# Mutating a nanobody against ribosome-binding factor A

The target was ribosome-binding factor A from Candidatus Hakubella thermalkaliphila.

Target sequence: MVRVKSIRVQRLEETIKEELSQLLHQKIKDPRIGFVTITDVELSPDLRRAVIFITIMGDDEEKEKTMAGLKSALGFLRGELDQRLKLKCSPALEFNLDRSIDKGLRIASLLKEIDRE

Starting nanobody, numbered sequentially: QVQLVESGGGLVQAGGSLRLSCAASGFASGPFGMAWYRQAPGKEREWVAAIRFVLDVKRYADSVKGRFTISRDNAKNTVYLQMNSLKPEDTAVYYCNVLGRGPDGRIGQYWGQGTQVTVSA

A model of the two together, with the target as the first chain:
């Protein structure tokens, strides 16, 4: 029976999210990088790629500066993850803006969240 | 337990100033950065200002640039929002949001209960 996503993969995604959050906020000294929140991590089934979904605070120019800073830091971040997670094949990292930024889905979600706050 | 205490809200005339504060405690490590959001009645919560503590990188929403200043007290895990030249459209509940490692060891976002700011014409 094929599982949709194993508990090991889910746990690894959460660990990557936590370790990258610490690295971004405590170890990267790049003034282009503003306030960034990791909202989700999605590992490919073969564990060779990780998409890191983020939200970035700032206007369009400041968001582009932050993305440039994150892109220049990819090698450092991957190397730090290798050491912390001790993976045989550490995933290649890619930063994407939060997929919930899709206007239709985000508007519906925000209306529901207002009722629960 | 993580606690965020916002203070400094109130009623002020247009053109006036207020200073909000958010004191954070109870993190296992951090906070790593803080942001202010606001929500006016009938509107979506919107981001206002943020600071990343490494290098104190500060960001502001366009609607408040030049009028609001975010700062922090290095010794107290406290962040301030100085709001000058207030306008009636700044009327909202202001929320502090903090990123940090909680006592359960998980890194996450924590929200305060909010402080009301009302700017009369």
């Amino acid at each position: 029976m094929v599982r949709v996503k194993s508990i090991r993969v889910q746990r690894l995604e959460e660990t990557i999210k936590e370790e990258l959050s610490q690295l971004l906020h405590q170890k990267i000294k790049d003034p282009r990088i503003g306030f960034v929140t990791i909202t989700d991590v999605e590992l490919s089934p073969d564990l060779r790629r990780a998409v890191i979904f983020i939200t970035i605070m700032g206007d369009d120019e400041e968001k582009e500066k932050t993305m440039a800073g994150l892109k220049s830091a990819l090698g450092f971040l991957r190397g730090e993850l290798d050491q912390r997670l001790k993976l045989k094949c550490s995933p290649a990292l890619e930063f994407n803006l939060d997929r919930s930024i899709d206007k239709g889905l985000r508007i519906a979600s925000l209306l529901k969240e207002i009722d629960r706050e | 337990q993580v606690q965020l205490v916002e203070s400094g809200g109130g009623l002020v005339q247009a053109g006036g100033s207020l200073r909000l504060s958010c004191a954070a405690s109870g993190f296992a490590s951090g906070p790593f950065g803080m942001a202010w959001y606001r929500q006016a009645p009938g509107k979506e919560r919107e981001w206002v200002a943020a600071i990343r503590f490494v290098l104190d990188v500060k960001r502001y929403a366009d609607s408040v640039k030049g009028r609001f200043t975010i700062s922090r007290d290095n010794a107290k895990n406290t962040v301030y929002l100085q709001m000058n030249s207030l306008k009636p459209e700044d009327t909202a509940v202001y929320y502090c949001n903090v990123l940090g490692r909680g006592p359960d060891g998980r890194i996450g976002q924590y929200w305060g209960q909010g402080t009301q700011v009302t700017v009369s014409a």

All structures and outcomes here were computed, and none was confirmed by experiment.

## R59K

The binder's Arg59, in CDR2, hydrogen-bonded to the backbone of target Arg32 and lay against Met57 and Glu62. Relative to the starting sequence, R59K was predicted to strongly disfavor complex formation. Lysine bonded to the target's Pro31 backbone instead and formed a salt bridge with Glu62, but lost Met57. Positive charge alone apparently could not replace arginine's broad guanidinium group.

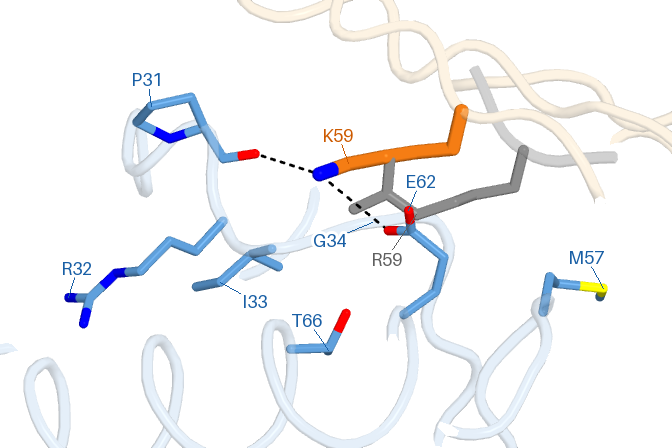
R59K near target Pro31, Arg32, Met57 and Glu62, with the old side chain gray, the new one orange and target residues blue. In every panel, a dashed line is a polar contact in that particular model; the text goes by what most predictions agree on, which may be fewer bonds.

## G33L

Gly33 in the binder's CDR1 only grazed target Phe35. With G33L, the modelled binder held the target much less firmly. Leucine reached the target's His25 and Phe35, but the pose shifted and binder Arg52 lost its hydrogen bond to the Asp30 backbone. There was probably too little room for a bulky side chain.

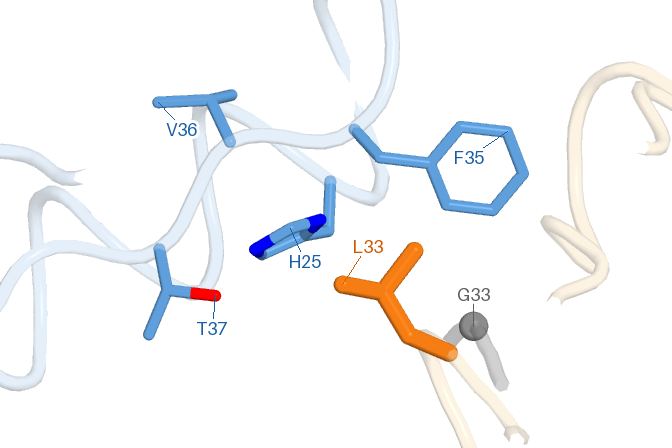
G33L beside target His25 and Phe35.

## A35V

The binder's Ala35, also in CDR1, made only marginal contact with target Phe35. Taking on A35V brought a predicted improvement in binding, and this variant became the parent sequence. Valine nestled against the target's Phe35 and Met57, while binder Tyr37 gave up its Met57 contact. The extra methyl groups likely filled space over this hydrophobic patch.

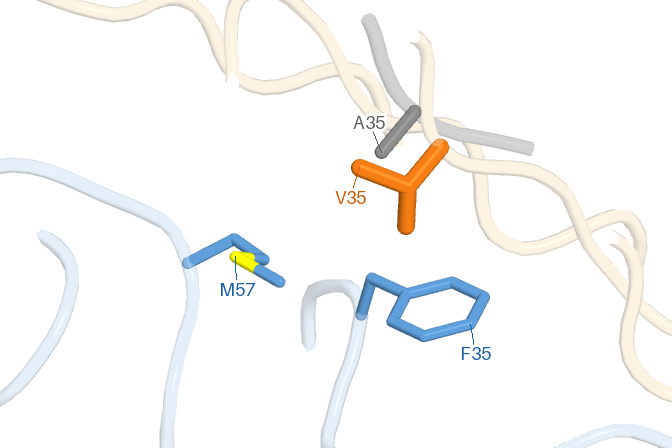
A35V with target Phe35 and Met57.

## I51L/R52L/L99V

In CDR2, Ile51 brushed target Phe35, while Arg52 hydrogen-bonded to the target backbone at Leu24, Ile28, Asp30 and Ile33. Leu99 in CDR3 rested on target His25. Compared with the parent sequence, the combination appeared to weigh heavily against the predicted complex, and no reliable pose emerged. R52L was the obvious suspect, since leucine's side chain cannot hydrogen-bond, but the mutations were not separated.

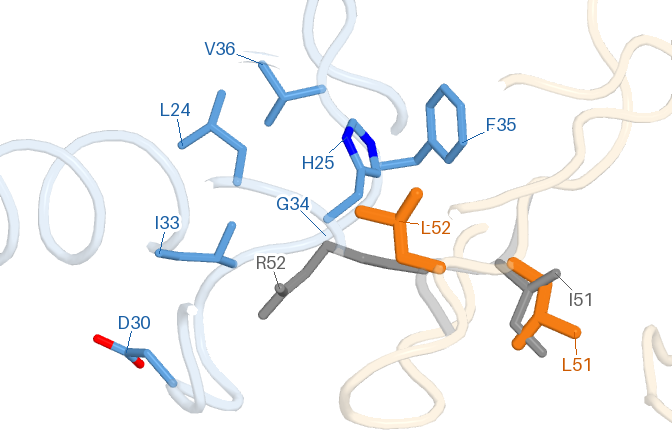
R52L and I51L laid onto the earlier pose, near target Leu24, Asp30, Ile33 and Phe35.

## S29Y/F32T/R59L

In CDR1, Ser29 skimmed target Gln26, and Phe32 covered Gln22, His25 and Gln26. Binder Arg59 bonded to the target's Arg32 backbone and touched Gly34, Met57, Gly58 and Glu62. With these mutations, the predicted grip was far weaker, and the binder could not be placed with confidence. Losing arginine's hydrogen bond may have contributed, though either CDR1 change could also have hurt.

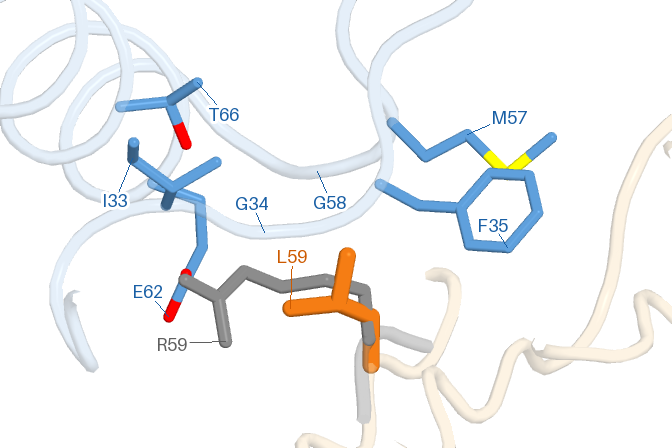
R59L near target Gly34, Met57, Gly58 and Glu62.

## M34L/V54S/R106I

Met34 in CDR1 hardly touched target Phe35, and Val54 in CDR2 leaned on target Gln26 and Lys29. Arg106 in CDR3 formed salt bridges with the target's Glu14 and Glu18. Adopting this set meant a large predicted loss of binding, with no trustworthy pose. Removing both nonpolar contact and charge pairing was a plausible cause, but no single mutation could be blamed.

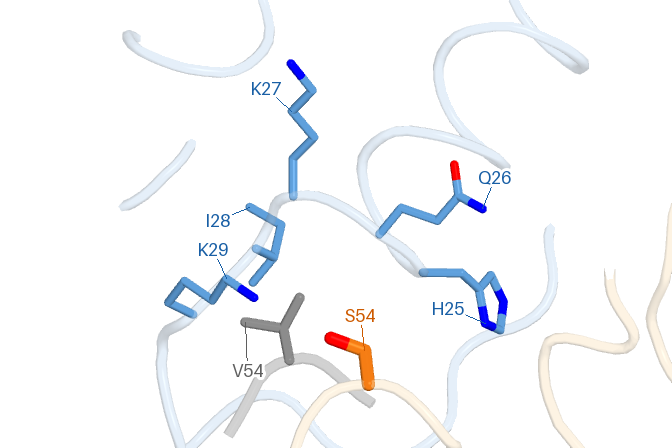
V54S beside target Gln26 and Lys29.

## M34A/V54I/Q109H

The binder's Met34 again lay at the fringe of target Phe35, Val54 met Gln26 and Lys29, and Gln109 in CDR3 grazed target Thr37. Against the parent sequence, this trio was predicted to favor complex formation, and all three were carried forward.

Binder His109 hydrogen-bonded to target Thr37 and contacted Phe35, while Ile54 lay along target Lys27 and Lys29. Ala34 stayed marginal, and binder Arg106 lost its bridge to Glu14. Histidine's ring and isoleucine's added nonpolar surface could both have helped, but neither was tested alone.

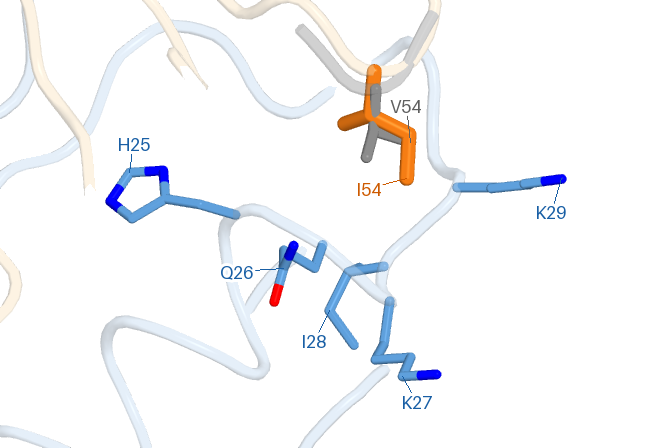
V54I beside target Gln26, Lys27 and Lys29.

## I51G

The binder's Ile51 had almost no target contact beyond a light touch on Phe35. With I51G, the binder was expected to hold the target far less firmly, and no dependable pose was found. Interface contacts did not explain this. Isoleucine here usually faces the nanobody core, so glycine may have loosened the support for neighboring Arg52.

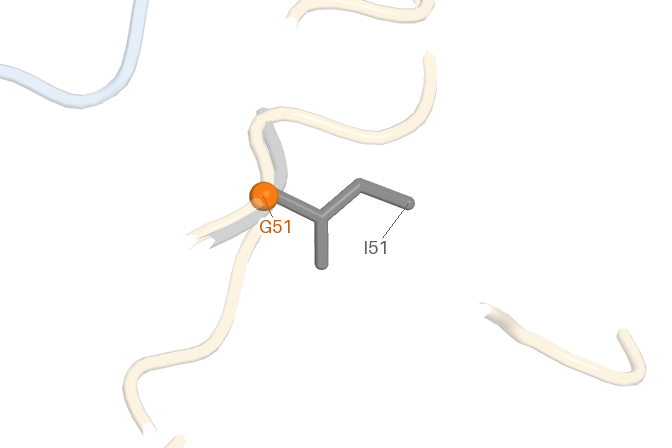
I51G laid onto the earlier pose, with no target residue close enough to draw.

## R59P

Binder Arg59 still bonded to the target's Arg32 backbone and lay against Met57, Gly58 and Glu62. The predicted result of R59P was a loss of binding, though milder than with lysine. Proline kept only Met57, and binder Leu55 slipped off target Asp30 and Pro31. As with lysine, the missing bond to Arg32 was a likely cost.

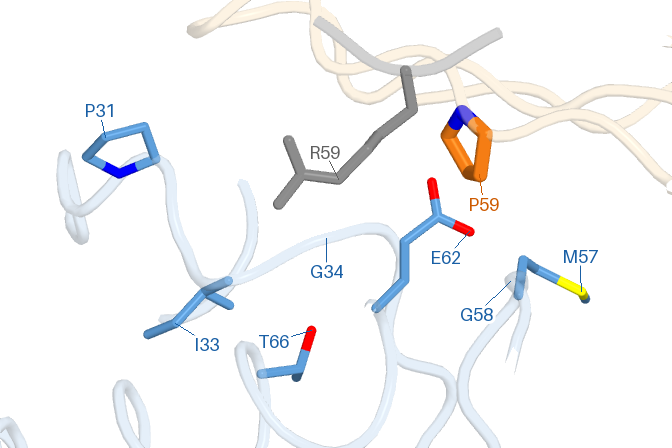
R59P near target Met57, Gly58 and Glu62.

## G105S

Gly105 in CDR3 sat just within reach of target Glu18. Relative to the parent sequence, G105S seemed to leave predicted complex formation about the same, and it was not kept. Serine made no consistent target contact, suggesting a peripheral position. Elsewhere, the binder's Ile107 and His109 lost hydrogen bonds, perhaps offset by new contacts from its Phe32, Arg52 and Arg106.

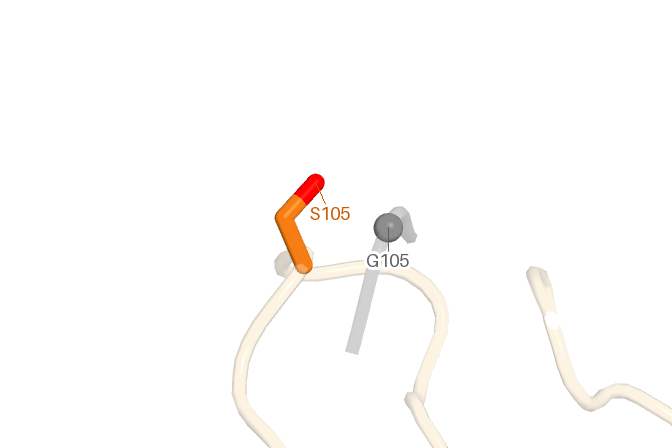
G105S, with no target residue near enough to be shown.

## F32V

The binder's Phe32 rested on the target helix at His25 and Gln26. With F32V, the modelled binder held on about as firmly, and the parent sequence stayed unchanged. Valine touched the same residues, so a smaller hydrophobic group apparently sufficed.

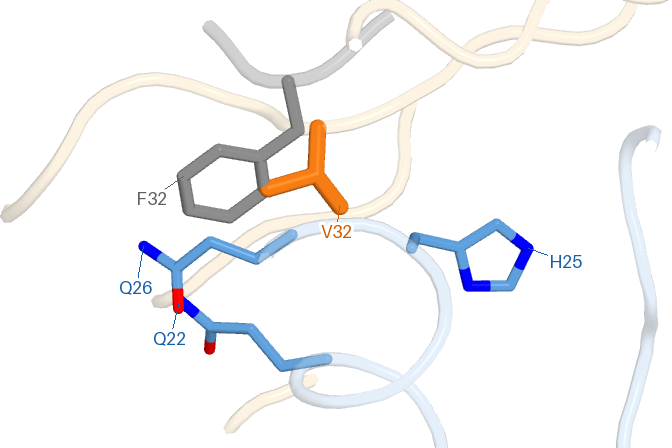
F32V with target Gln22, His25 and Gln26.

## R101P

Arg101 in CDR3 formed a salt bridge with target Glu18. Switching to R101P gave a predicted gain in binding, making this the new parent sequence. Proline had no persistent target contact, and binder Arg52 lost its bond to the Ile33 backbone, so contacts did not account for the gain. Proline may have stiffened CDR3 in a useful shape, while an exposed salt bridge is often worth little.

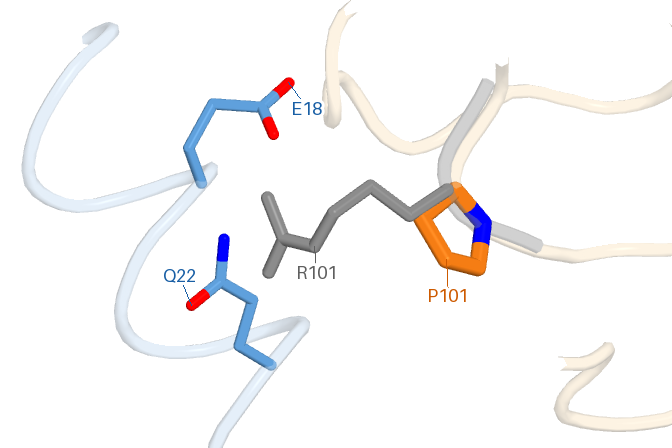
R101P near target Glu18 and Gln22.

## R59Y

In the new parent sequence, Arg59 retained its bond to the target's Arg32 backbone and its contacts with Met57 and Glu62. R59Y was computed to strongly disfavor the complex. Tyrosine bonded to the backbone of target Gly34 and Phe35 instead and lost Met57, while binder Val57 came away from Ile33 and Gly34. Substitute hydrogen bonds again seemed unable to reproduce arginine's fit against this loop.

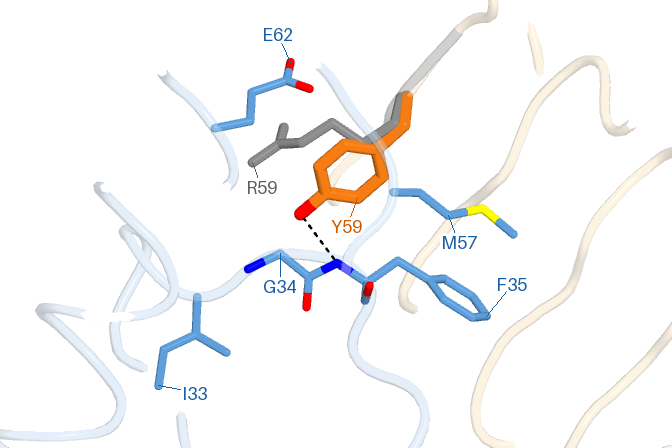
R59Y, with the old binder laid onto the new pose, near target Gly34, Phe35, Met57 and Glu62.

## L55F/L99F/I107V

Leu55 in CDR2 lay across target Lys29, Asp30 and Pro31. In CDR3, Leu99 touched target His25 and Phe35, while Ile107 contacted Ser21 and Gln22 and made a backbone hydrogen bond to Glu18. With these mutations, the predicted hold weakened greatly.

Binder Phe55 kept only Lys29, Phe99 kept only His25, and Val107 scarcely reached the target helix. The rings may have been the wrong shape and valine too short, but their separate effects were unknown.

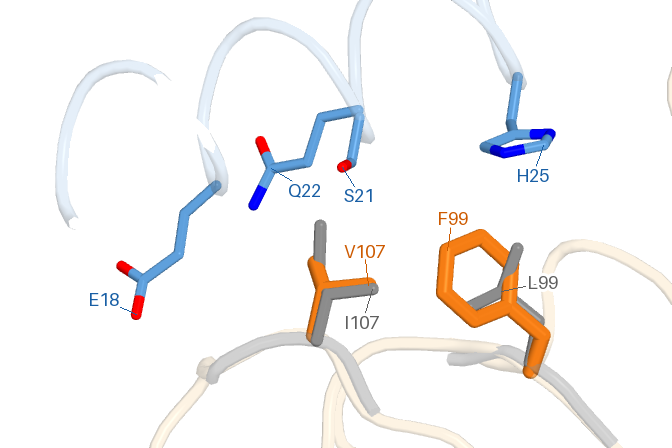
I107V and L99F, with the old binder laid onto the new pose, near target Glu18, Ser21, Gln22 and His25.

## F32Y/V35A/V57T

The binder's Phe32 touched target His25 and Gln26, and its Val35 touched Phe35 and Met57. Val57 in CDR2 sat against the target's Pro31, Ile33 and Gly34. Making these mutations led to a large drop in predicted binding.

Tyr32 added target Gln22, but Ala35 lost Met57, as did the binder's Ala50 and Arg59, and polar Thr57 only brushed the target loop. Undoing the earlier A35V gain probably contributed, though the other mutations may have shared the cost.

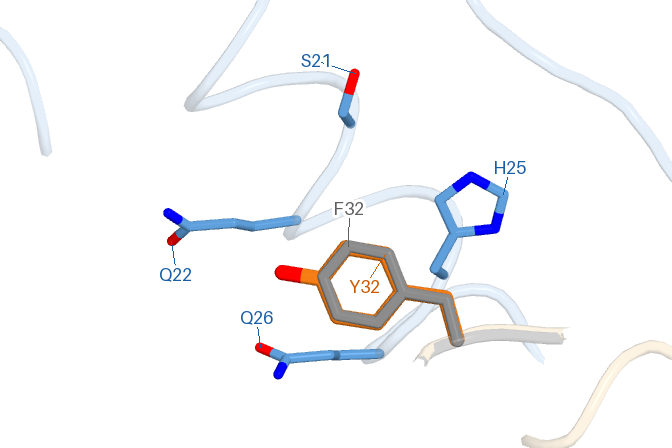
F32Y, with the old binder laid onto the new pose, beside target Gln22, His25 and Gln26.

## R52A

Binder Arg52 hydrogen-bonded to the backbone of target Leu24 and Ile28 and lay against Ile33 and Gly34. Relative to the parent sequence, R52A was predicted to severely disfavor complex formation, leaving no credible pose. This single mutation supported the earlier suspicion about R52L. Arginine likely anchored the binder by donating hydrogen bonds to carbonyls where the target helix runs into a loop.

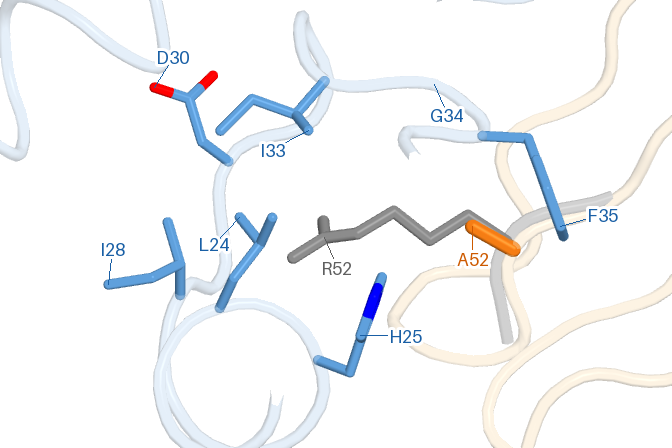
R52A laid onto the earlier pose, near target Leu24, Ile28, Ile33 and Gly34.

## The resulting design and what the target wants

The best design carried M34A/A35V/V54I/R101P/Q109H. Its predicted binding was far better than that of the starting nanobody, and its interface was modelled with confidence.

Final sequence: QVQLVESGGGLVQAGGSLRLSCAASGFASGPFGAVWYRQAPGKEREWVAAIRFILDVKRYADSVKGRFTISRDNAKNTVYLQMNSLKPEDTAVYYCNVLGPGPDGRIGHYWGQGTQVTVSA

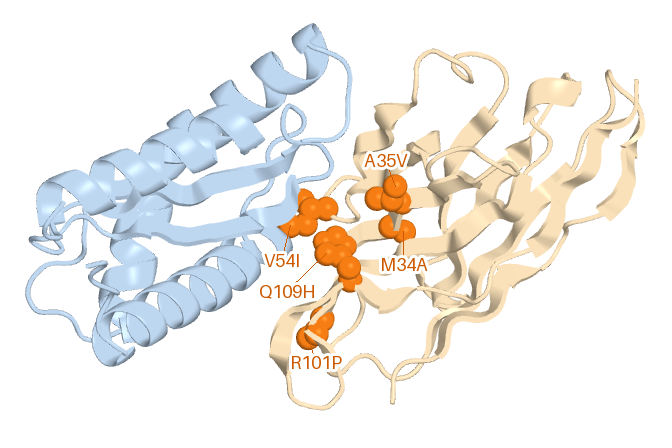
The final complex, with the target pale blue, the binder pale orange and side chains that differ from the start as orange spheres.

The predictions favored arginine at binder positions 52 and 59, bonding to the target backbone between Leu24 and Arg32. Every variant that replaced either was predicted to bind worse. Around these anchors, they favored aliphatic side chains: Val35 on the target's Phe35 and Met57, and Ile54, Leu55 and Val57 along its Lys29 to Gly34 loop.

In CDR3, the favored design had Pro101, with Leu99 on target His25 and Phe35, Ile107 on Ser21 and Gln22, and His109 bonded to Thr37. The evidence for binder positions 54, 55, 57, 99, 107 and 109 came only from combined mutations. Position 32 tolerated valine, and position 105 tolerated serine.

The predictions argued against bulk at binder position 33, glycine at 51, and valuing salt bridges to target Glu18 or Glu62 above backbone hydrogen bonds and a close nonpolar fit.